Reading a nanobody interface one substitution at a time

The target is a MORN repeat protein from Propionibacteriaceae, and the sequence shown may be one domain of it. The binder is a nanobody, a single antibody domain of 119 residues. Every structure and every outcome described here is computed, and none has been measured in a laboratory.

Target sequence: MTIKPDPENTYKYDAQGELHCDDGPAITNDEGYEAWYKHGLRHREDGPAIIDPYDGSQEWWFEGDLHREDGPAIEYEDGYKEWWLHGKQQPSPDTPRLSAEEQRYLEETITPIREDYQIGMEEQS
Starting nanobody: QVQLVESGGGLVQAGGTLKLSCAASGSSIENLAMAWYRQAPGKQRELVASITSRGRTKYADSVKGRFTISKDNAENTLYLRMNSLKPEDTAVYYCKAYERTQEYLLQYWGQGTQVTVSS

In silico complex, binder last:
Amino acid sequence: MTIKPDPENTYKYDAQGELHCDDGPAITNDEGYEAWYKHGLRHREDGPAIIDPYDGSQEWWFEGDLHREDGPAIEYEDGYKEWWLHGKQQPSPDTPRLSAEEQRYLEETITPIREDYQIGMEEQS
Amino acid sequence: QVQLVESGGGLVQAGGTLKLSCAASGSSIENLAMAWYRQAPGKQRELVASITSRGRTKYADSVKGRFTISKDNAENTLYLRMNSLKPEDTAVYYCKAYERTQEYLLQYWGQGTQVTVSS
């Protein structure tokens, strides 16, 4: 099955046919969605590369990787945040940092949670 | 690819209640933002209610306090509970899901279910 671009969006491309715009988002629509690309890669240096009004979120990307040095790389309007550098998720600043020894201890002694189960019966909002 | 099928529409008297369902197949809706839209004859399609992947809900002013959007991940189904229905709620109701891939924002629509509210 071939996925086609949504006709309600506006798309901009470079000469090679890759999503791209030098001075703005490469994908936009009338409801405020923005996606910024440089030569096929999500990328923006002065703000979020993804502005998603449907999910209430913003994402910072650099050269195709989630990345933000001065704050969370993913922000939701409900206050949920994730920190990423060069495509690797970082601890939240509000989470106590474990020493290297503590982290190795937990990684070496804790059995990984099976990926085919959801954890607990916790309510989600 | 996600397929969406609405059901639960019908004829109801003003003041009544209906519960619309949007059954999804092909993929899980757990991490998708979703919405209900409606379109009355001769009018543009309008957003009725939305729910984000994290569960935050929003409503059009015309339906606040009367309608409730919810998502059941185990049944892979989006719902719209409509209370205190008015004749102006008469419309075809559409389910919509949003999926972001590496290159695109994909939007999936259902075929719609008719709601008719009589005086």

Numbering runs sequentially along each chain as shown, not by an antibody scheme. The site on the target mixes aromatic residues (Y11, Y33, Y54, Y76, Y80) with many acids (D6, E31, D52, D55, E59, E77, D78), plus one notable base, R42. The nanobody meets it mostly with CDR2 and CDR3. In CDR2, R54 pairs with the target's D78 and lies against Y76 and Y80, while R56 and K58 both pair with E77. In CDR3, R100 pairs with D52 and E59, and Y104, L105 and L106 cover Y11, Y33, Y54 and I3. Each trial below changes the incumbent, the best design so far, and a substitution is kept only if the result is predicted to bind better.

Trial 1 is T52H, in CDR2. T52 is a small residue resting against the target's D55. The substitution is expected to hurt binding badly, so the incumbent stays. H52 touches Y54 and D55 and hydrogen-bonds to E77, but the neighboring S53 loses its hydrogen bonds to D55. The bulkier ring probably disturbs a closely fitted stretch of the loop.

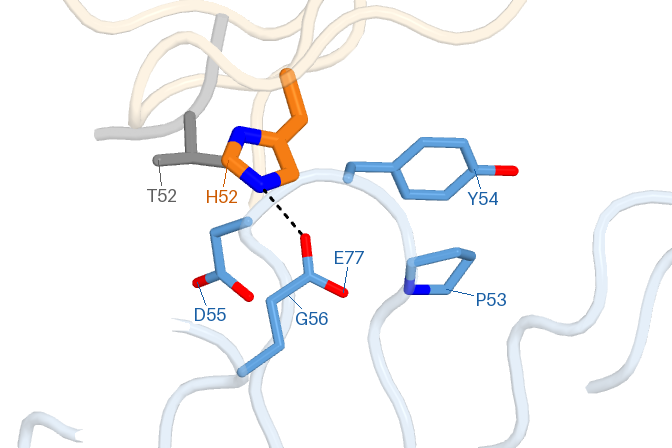
T52H, with the old side chain in gray, the new one in orange and the target's P53, Y54, D55, G56 and E77 in blue. Dashes in these pictures mark polar contacts in a single prediction; a bond that most other predictions lack is treated as absent in the text.

Trial 2 moves one residue along, to S53T. S53 hydrogen-bonds to the target's D55 through both its backbone and its side chain. The substitution is predicted to leave binding about where it was, and the incumbent stays. T53 keeps both bonds and adds some contact with D55, which fits threonine carrying the same hydroxyl as serine.

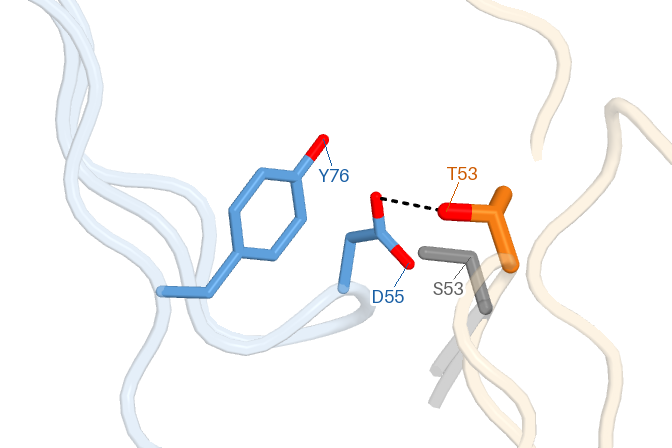
S53T beside the target's D55 and Y76.

Trial 3 is R54V. R54 forms a salt bridge with the target's D78 and lies along Y76 and Y80. Losing it is predicted to diminish binding severely, and the incumbent stays. The model no longer settles on a reliable placement for the nanobody, so there are no new contacts to read. Valine has no charge to offer D78, which is the likely problem.

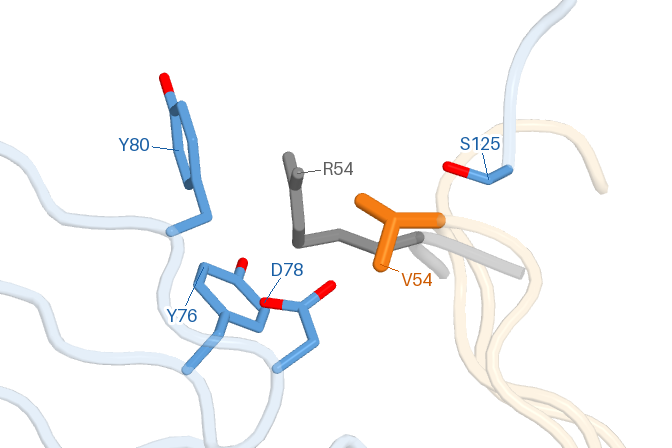
R54V, laid onto the earlier design's pose, near the target's Y76, D78, Y80 and S125.

Trial 4 is R56T, still in CDR2. R56 makes a salt bridge with the target's E77. The substitution is predicted to boost binding, and T56 is carried forward. The new side chain only grazes E77 and D78, so the contacts do not explain the gain. One possibility is that R56 was largely redundant, since K58 also pairs with E77.

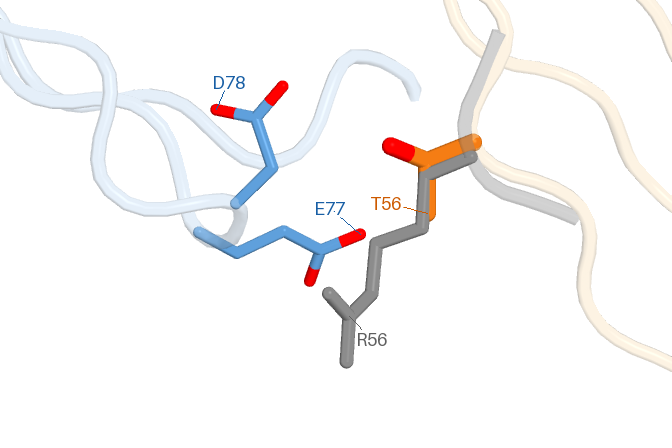
R56T beside the target's E77 and D78.

Trial 5 turns to CDR3 with R100L. R100 sits among the target's D52 and E59, pairing with both, and lies against Y33 and I50, though R42 is a like charge nearby. The change is expected to hurt a great deal, and the incumbent stays. L100 touches only Y33, the whole pose shifts, and Y104 and L106 lose contacts with P5 and I3. Leucine probably fails because it cannot answer the two acids.

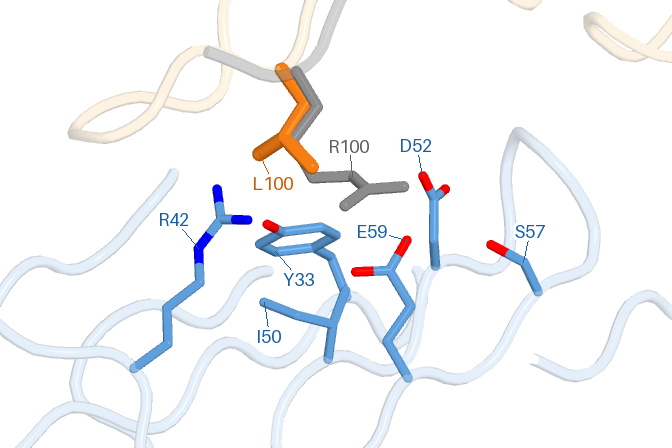
R100L among the target's Y33, R42, I50, D52, S57 and E59.

Trial 6 returns to position 53 with S53Y, replacing the small serine that bonds to the target's D55. Binding is predicted to diminish, and the incumbent stays. Y53 reaches Y76 instead, and both bonds to D55 are gone. The ring is probably too large for the place serine occupied.

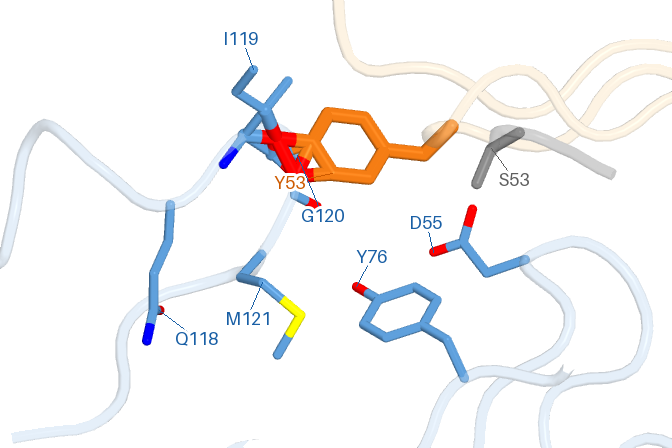
S53Y near the target's D55, Y76, Q118, I119, G120 and M121.

Trial 7 is A33P, in CDR1, where A33 rests against the target's Y54 and D55. This one is predicted to boost binding, and P33 is carried forward. The proline touches the same two residues. Elsewhere, the backbone of L105 gains a hydrogen bond to Y11 while that of Q102 loses one to R42. The contacts do not settle the cause, though proline's stiffness may help hold the loop in shape.

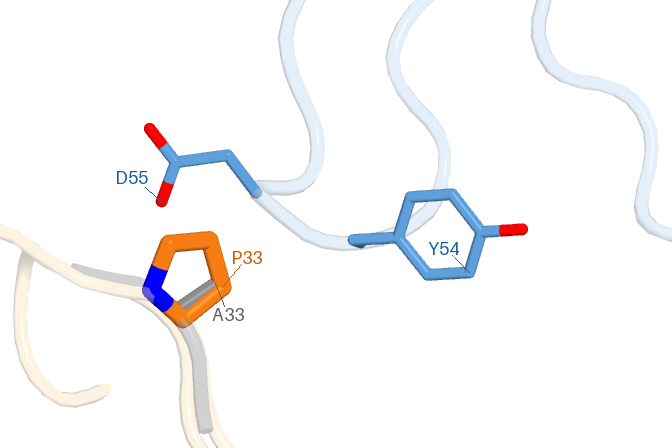
A33P against the target's Y54 and D55.

Trial 8 tests the same spot again with P33F, replacing the proline that now lies against Y54 and D55. The result is expected to be far weaker, and the incumbent stays. F33 keeps Y54 but loses D55, L105 also loses its contact with Y54, and E103 loses L19. The larger ring probably crowds the neighboring loops.

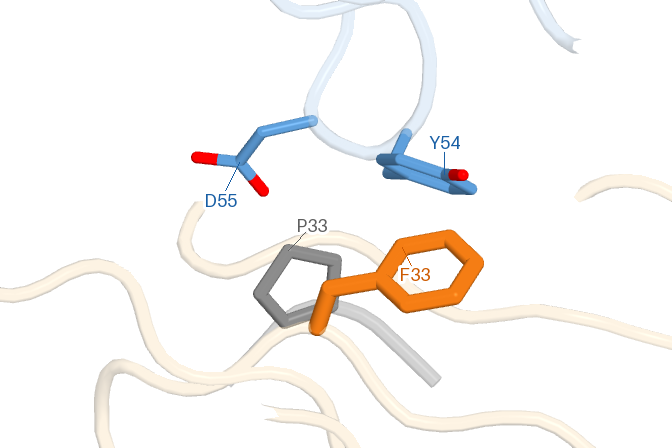
P33F against the target's Y54 and D55.

Trial 9 is I51V, in CDR2, where I51 only just reaches the target's Y54. Predicted binding is essentially unchanged, and the incumbent stays. V51 has no lasting contact with the target, which suits a position that contributed little directly.

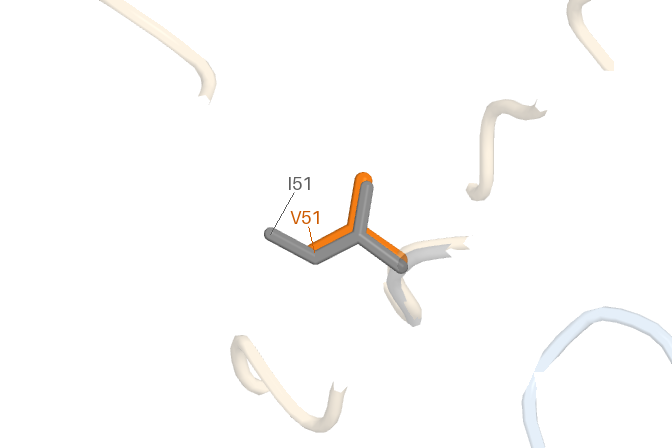
I51V, with no target residue close enough to be drawn.

Trial 10 is T56I, at the position where threonine grazes the target's E77 and D78. No real change in binding is expected, and the incumbent stays. I56 does lie against D78, but a greasy side chain probably gains little from an acid.

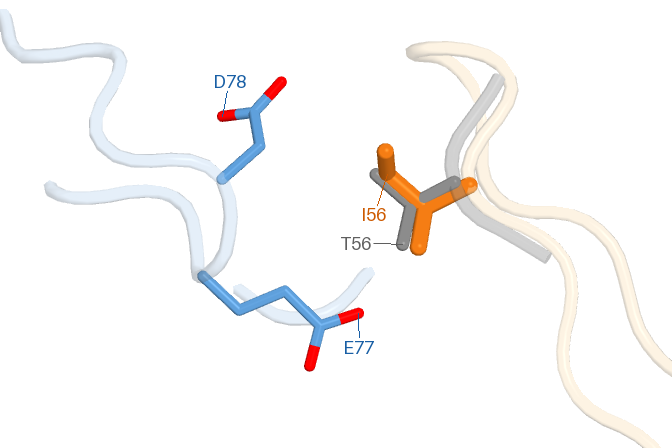
T56I beside the target's E77 and D78.

Trial 11 is R100Y, at the arginine that pairs with the target's D52 and E59. It is predicted to diminish binding severely, and the incumbent stays. Y100 hydrogen-bonds to D52 and touches it, but has no contact with E59. A polar ring seems a poor substitute for a positive charge here.

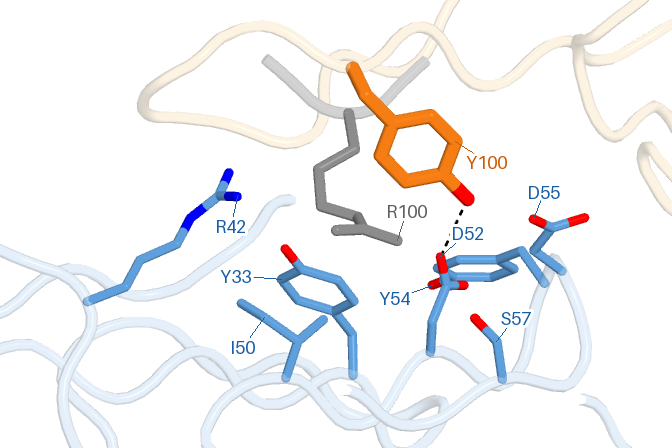
R100Y near the target's Y33, R42, I50, D52, Y54, D55 and S57.

Trial 12 is R54E, reversing the charge of the residue that pairs with D78 and lies along Y76 and Y80. This substitution is expected to hurt badly, and the incumbent stays. As with R54V, the model finds no dependable placement for the binder. An acid facing D78 would likely be repelled.

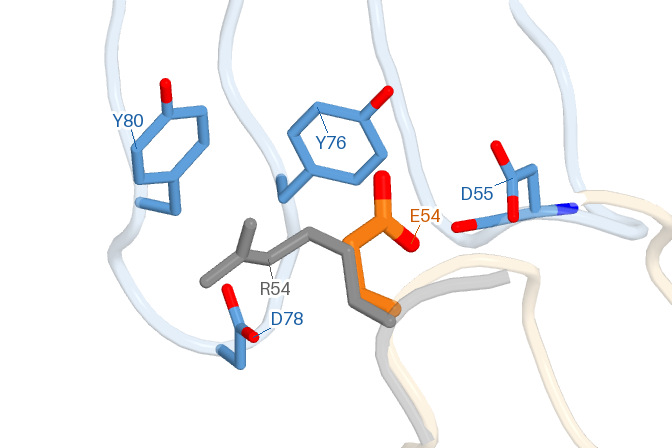
R54E, laid onto the earlier design's pose, near the target's D55, Y76, D78 and Y80.

Trial 13 reverses the other key charge, R100E. The arginine pairs with D52 and E59 but has the target's R42 close by, so an acid might find a partner there. Even so, binding is predicted to diminish, and the incumbent stays. E100 does pair with R42 and hydrogen-bonds to Y33, but it also sits close to D52 and E59, whose like charges probably outweigh the gain.

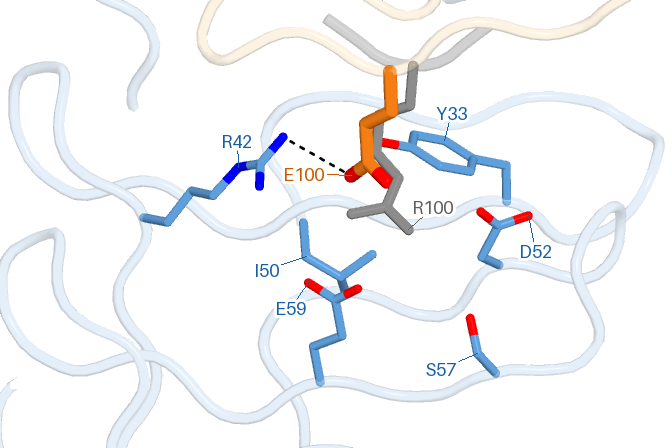
R100E among the target's Y33, R42, I50, D52, S57 and E59.

Trial 14 is Y98N, at the start of CDR3, where Y98 lies against the target's Y54. Predicted binding barely moves, and the incumbent stays. N98 still touches Y54, while Q107 loses a hydrogen bond to N9. The full aromatic ring is apparently not essential here.

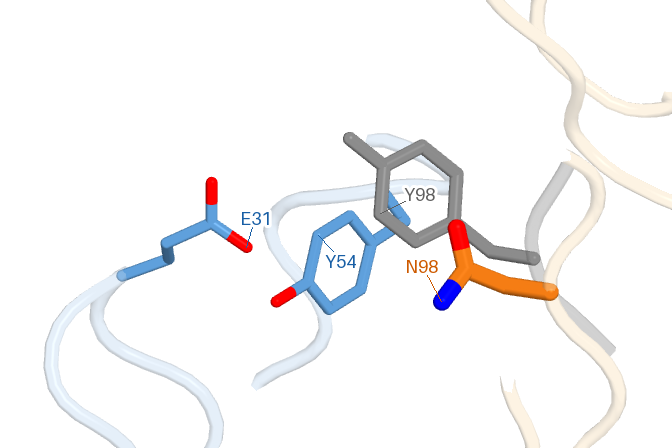
Y98N near the target's E31 and Y54.

Trial 15 repeats R100L, now in an incumbent that carries P33. The arginine's partners are again D52 and E59. The substitution is once more expected to hurt greatly, and the incumbent stays. L100 touches Y33 alone, so the need for a positive charge seems to hold in this background too.

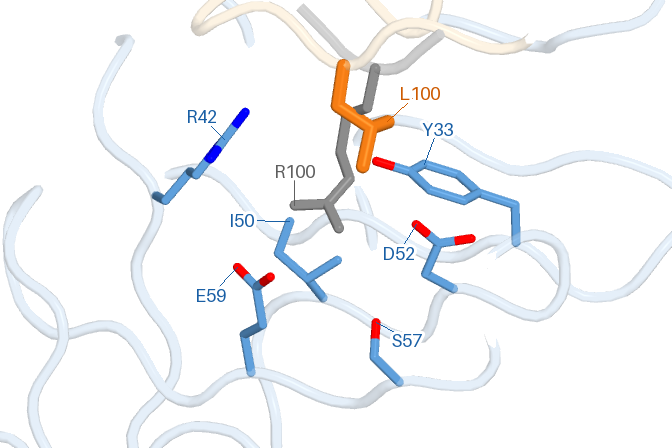
R100L in the later background, among the target's Y33, R42, I50, D52, S57 and E59.

Trial 16 is L105Y. L105 lies against the target's Y33 and Y54, and its backbone hydrogen-bonds to N9 and Y11. Binding is predicted to diminish, and the incumbent stays. Y105 still touches both tyrosines, but the backbone bond to Y11 disappears, as do E103's contact with L19 and Q107's bond to N9. The larger side chain probably fits less easily.

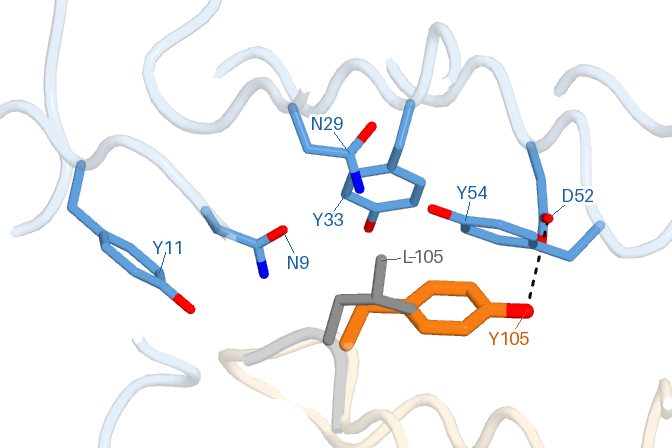
L105Y among the target's N9, Y11, N29, Y33, D52 and Y54.

Trial 17 is L106V, where L106 rests against the target's I3. The change is expected to hurt, and the incumbent stays. V106 makes no steady contact with the target. K96 gains a salt bridge with E8, evidently without making up the difference. Valine is probably too short to reach I3.

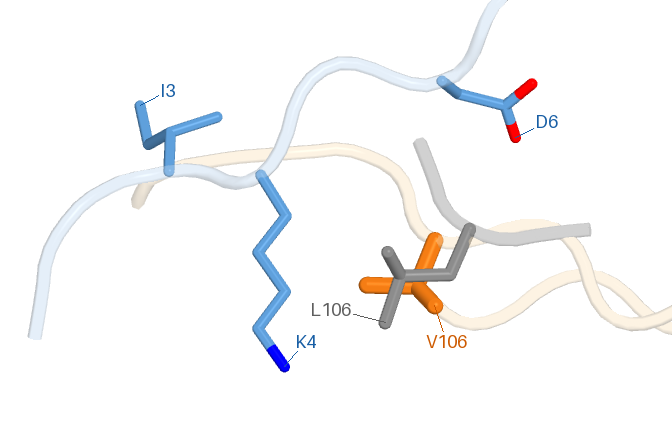
L106V near the target's I3, K4 and D6.

Trial 18 is E103F. E103 touches the target's L19 but sits near E18, a like charge. The substitution is predicted to boost binding, and F103 is carried forward. It still lies against L19, now with a greasy ring in place of an acid, a more natural match for leucine and one that removes the repulsion from E18.

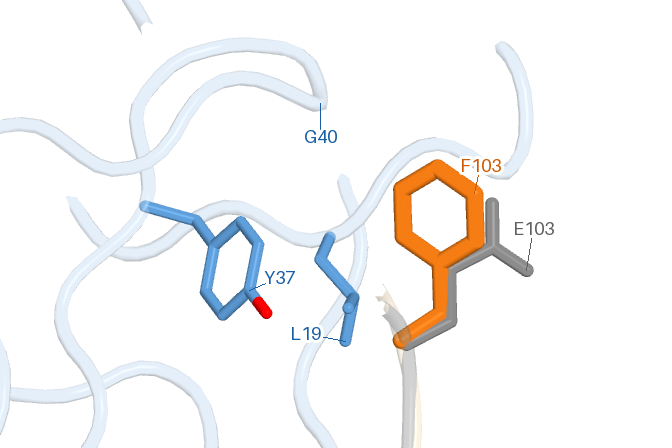
E103F near the target's L19, Y37 and G40.

That design is the overall best: the starting nanobody with R56T, A33P and E103F. It is predicted to bind far better than the start, and its modelled interface is confident.

Best design: QVQLVESGGGLVQAGGTLKLSCAASGSSIENLPMAWYRQAPGKQRELVASITSRGTTKYADSVKGRFTISKDNAENTLYLRMNSLKPEDTAVYYCKAYERTQFYLLQYWGQGTQVTVSS

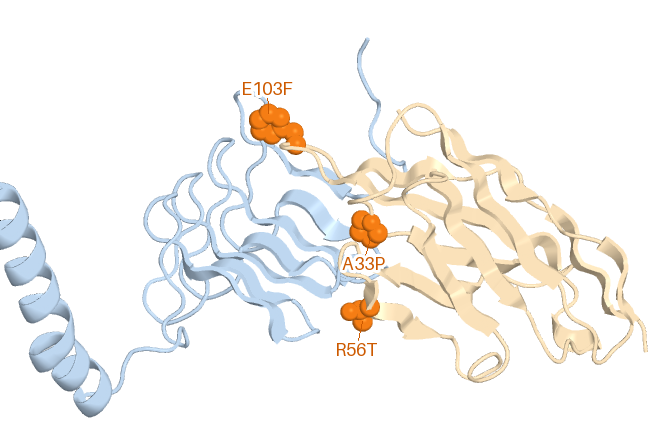
The whole complex, with the target in pale blue, the binder in pale orange and the side chains that differ from the start as orange spheres.

What does this target want from a binder? The predictions favor two arginines above all. Position 54 should keep its positive charge for D78, since neither valine nor glutamate is tolerated. Position 100 should keep its own for D52 and E59, since leucine, tyrosine and glutamate all fall short, and pairing with R42 does not rescue the acid. Near D55, small side chains are favored: serine or threonine at 53, and threonine rather than histidine at 52. At 33, proline is preferred to alanine and phenylalanine, though the reason remains uncertain. Leucine suits both 105 and 106, where tyrosine and valine respectively are expected to cost binding. At 103, a greasy aromatic beside L19 is favored over an acid near E18.

Not every contact deserves protection. The salt bridge from position 56 to E77 proves dispensable in the predictions, and 51 and 98 tolerate the one change tried at each. Y37, K58, T101, Q102, Y104 and Q107 also touch the target but were never varied, so their importance is open. The main things to avoid are losing positive charge opposite the acids, adding bulk beside D55, and trusting a new contact to repay a lost one.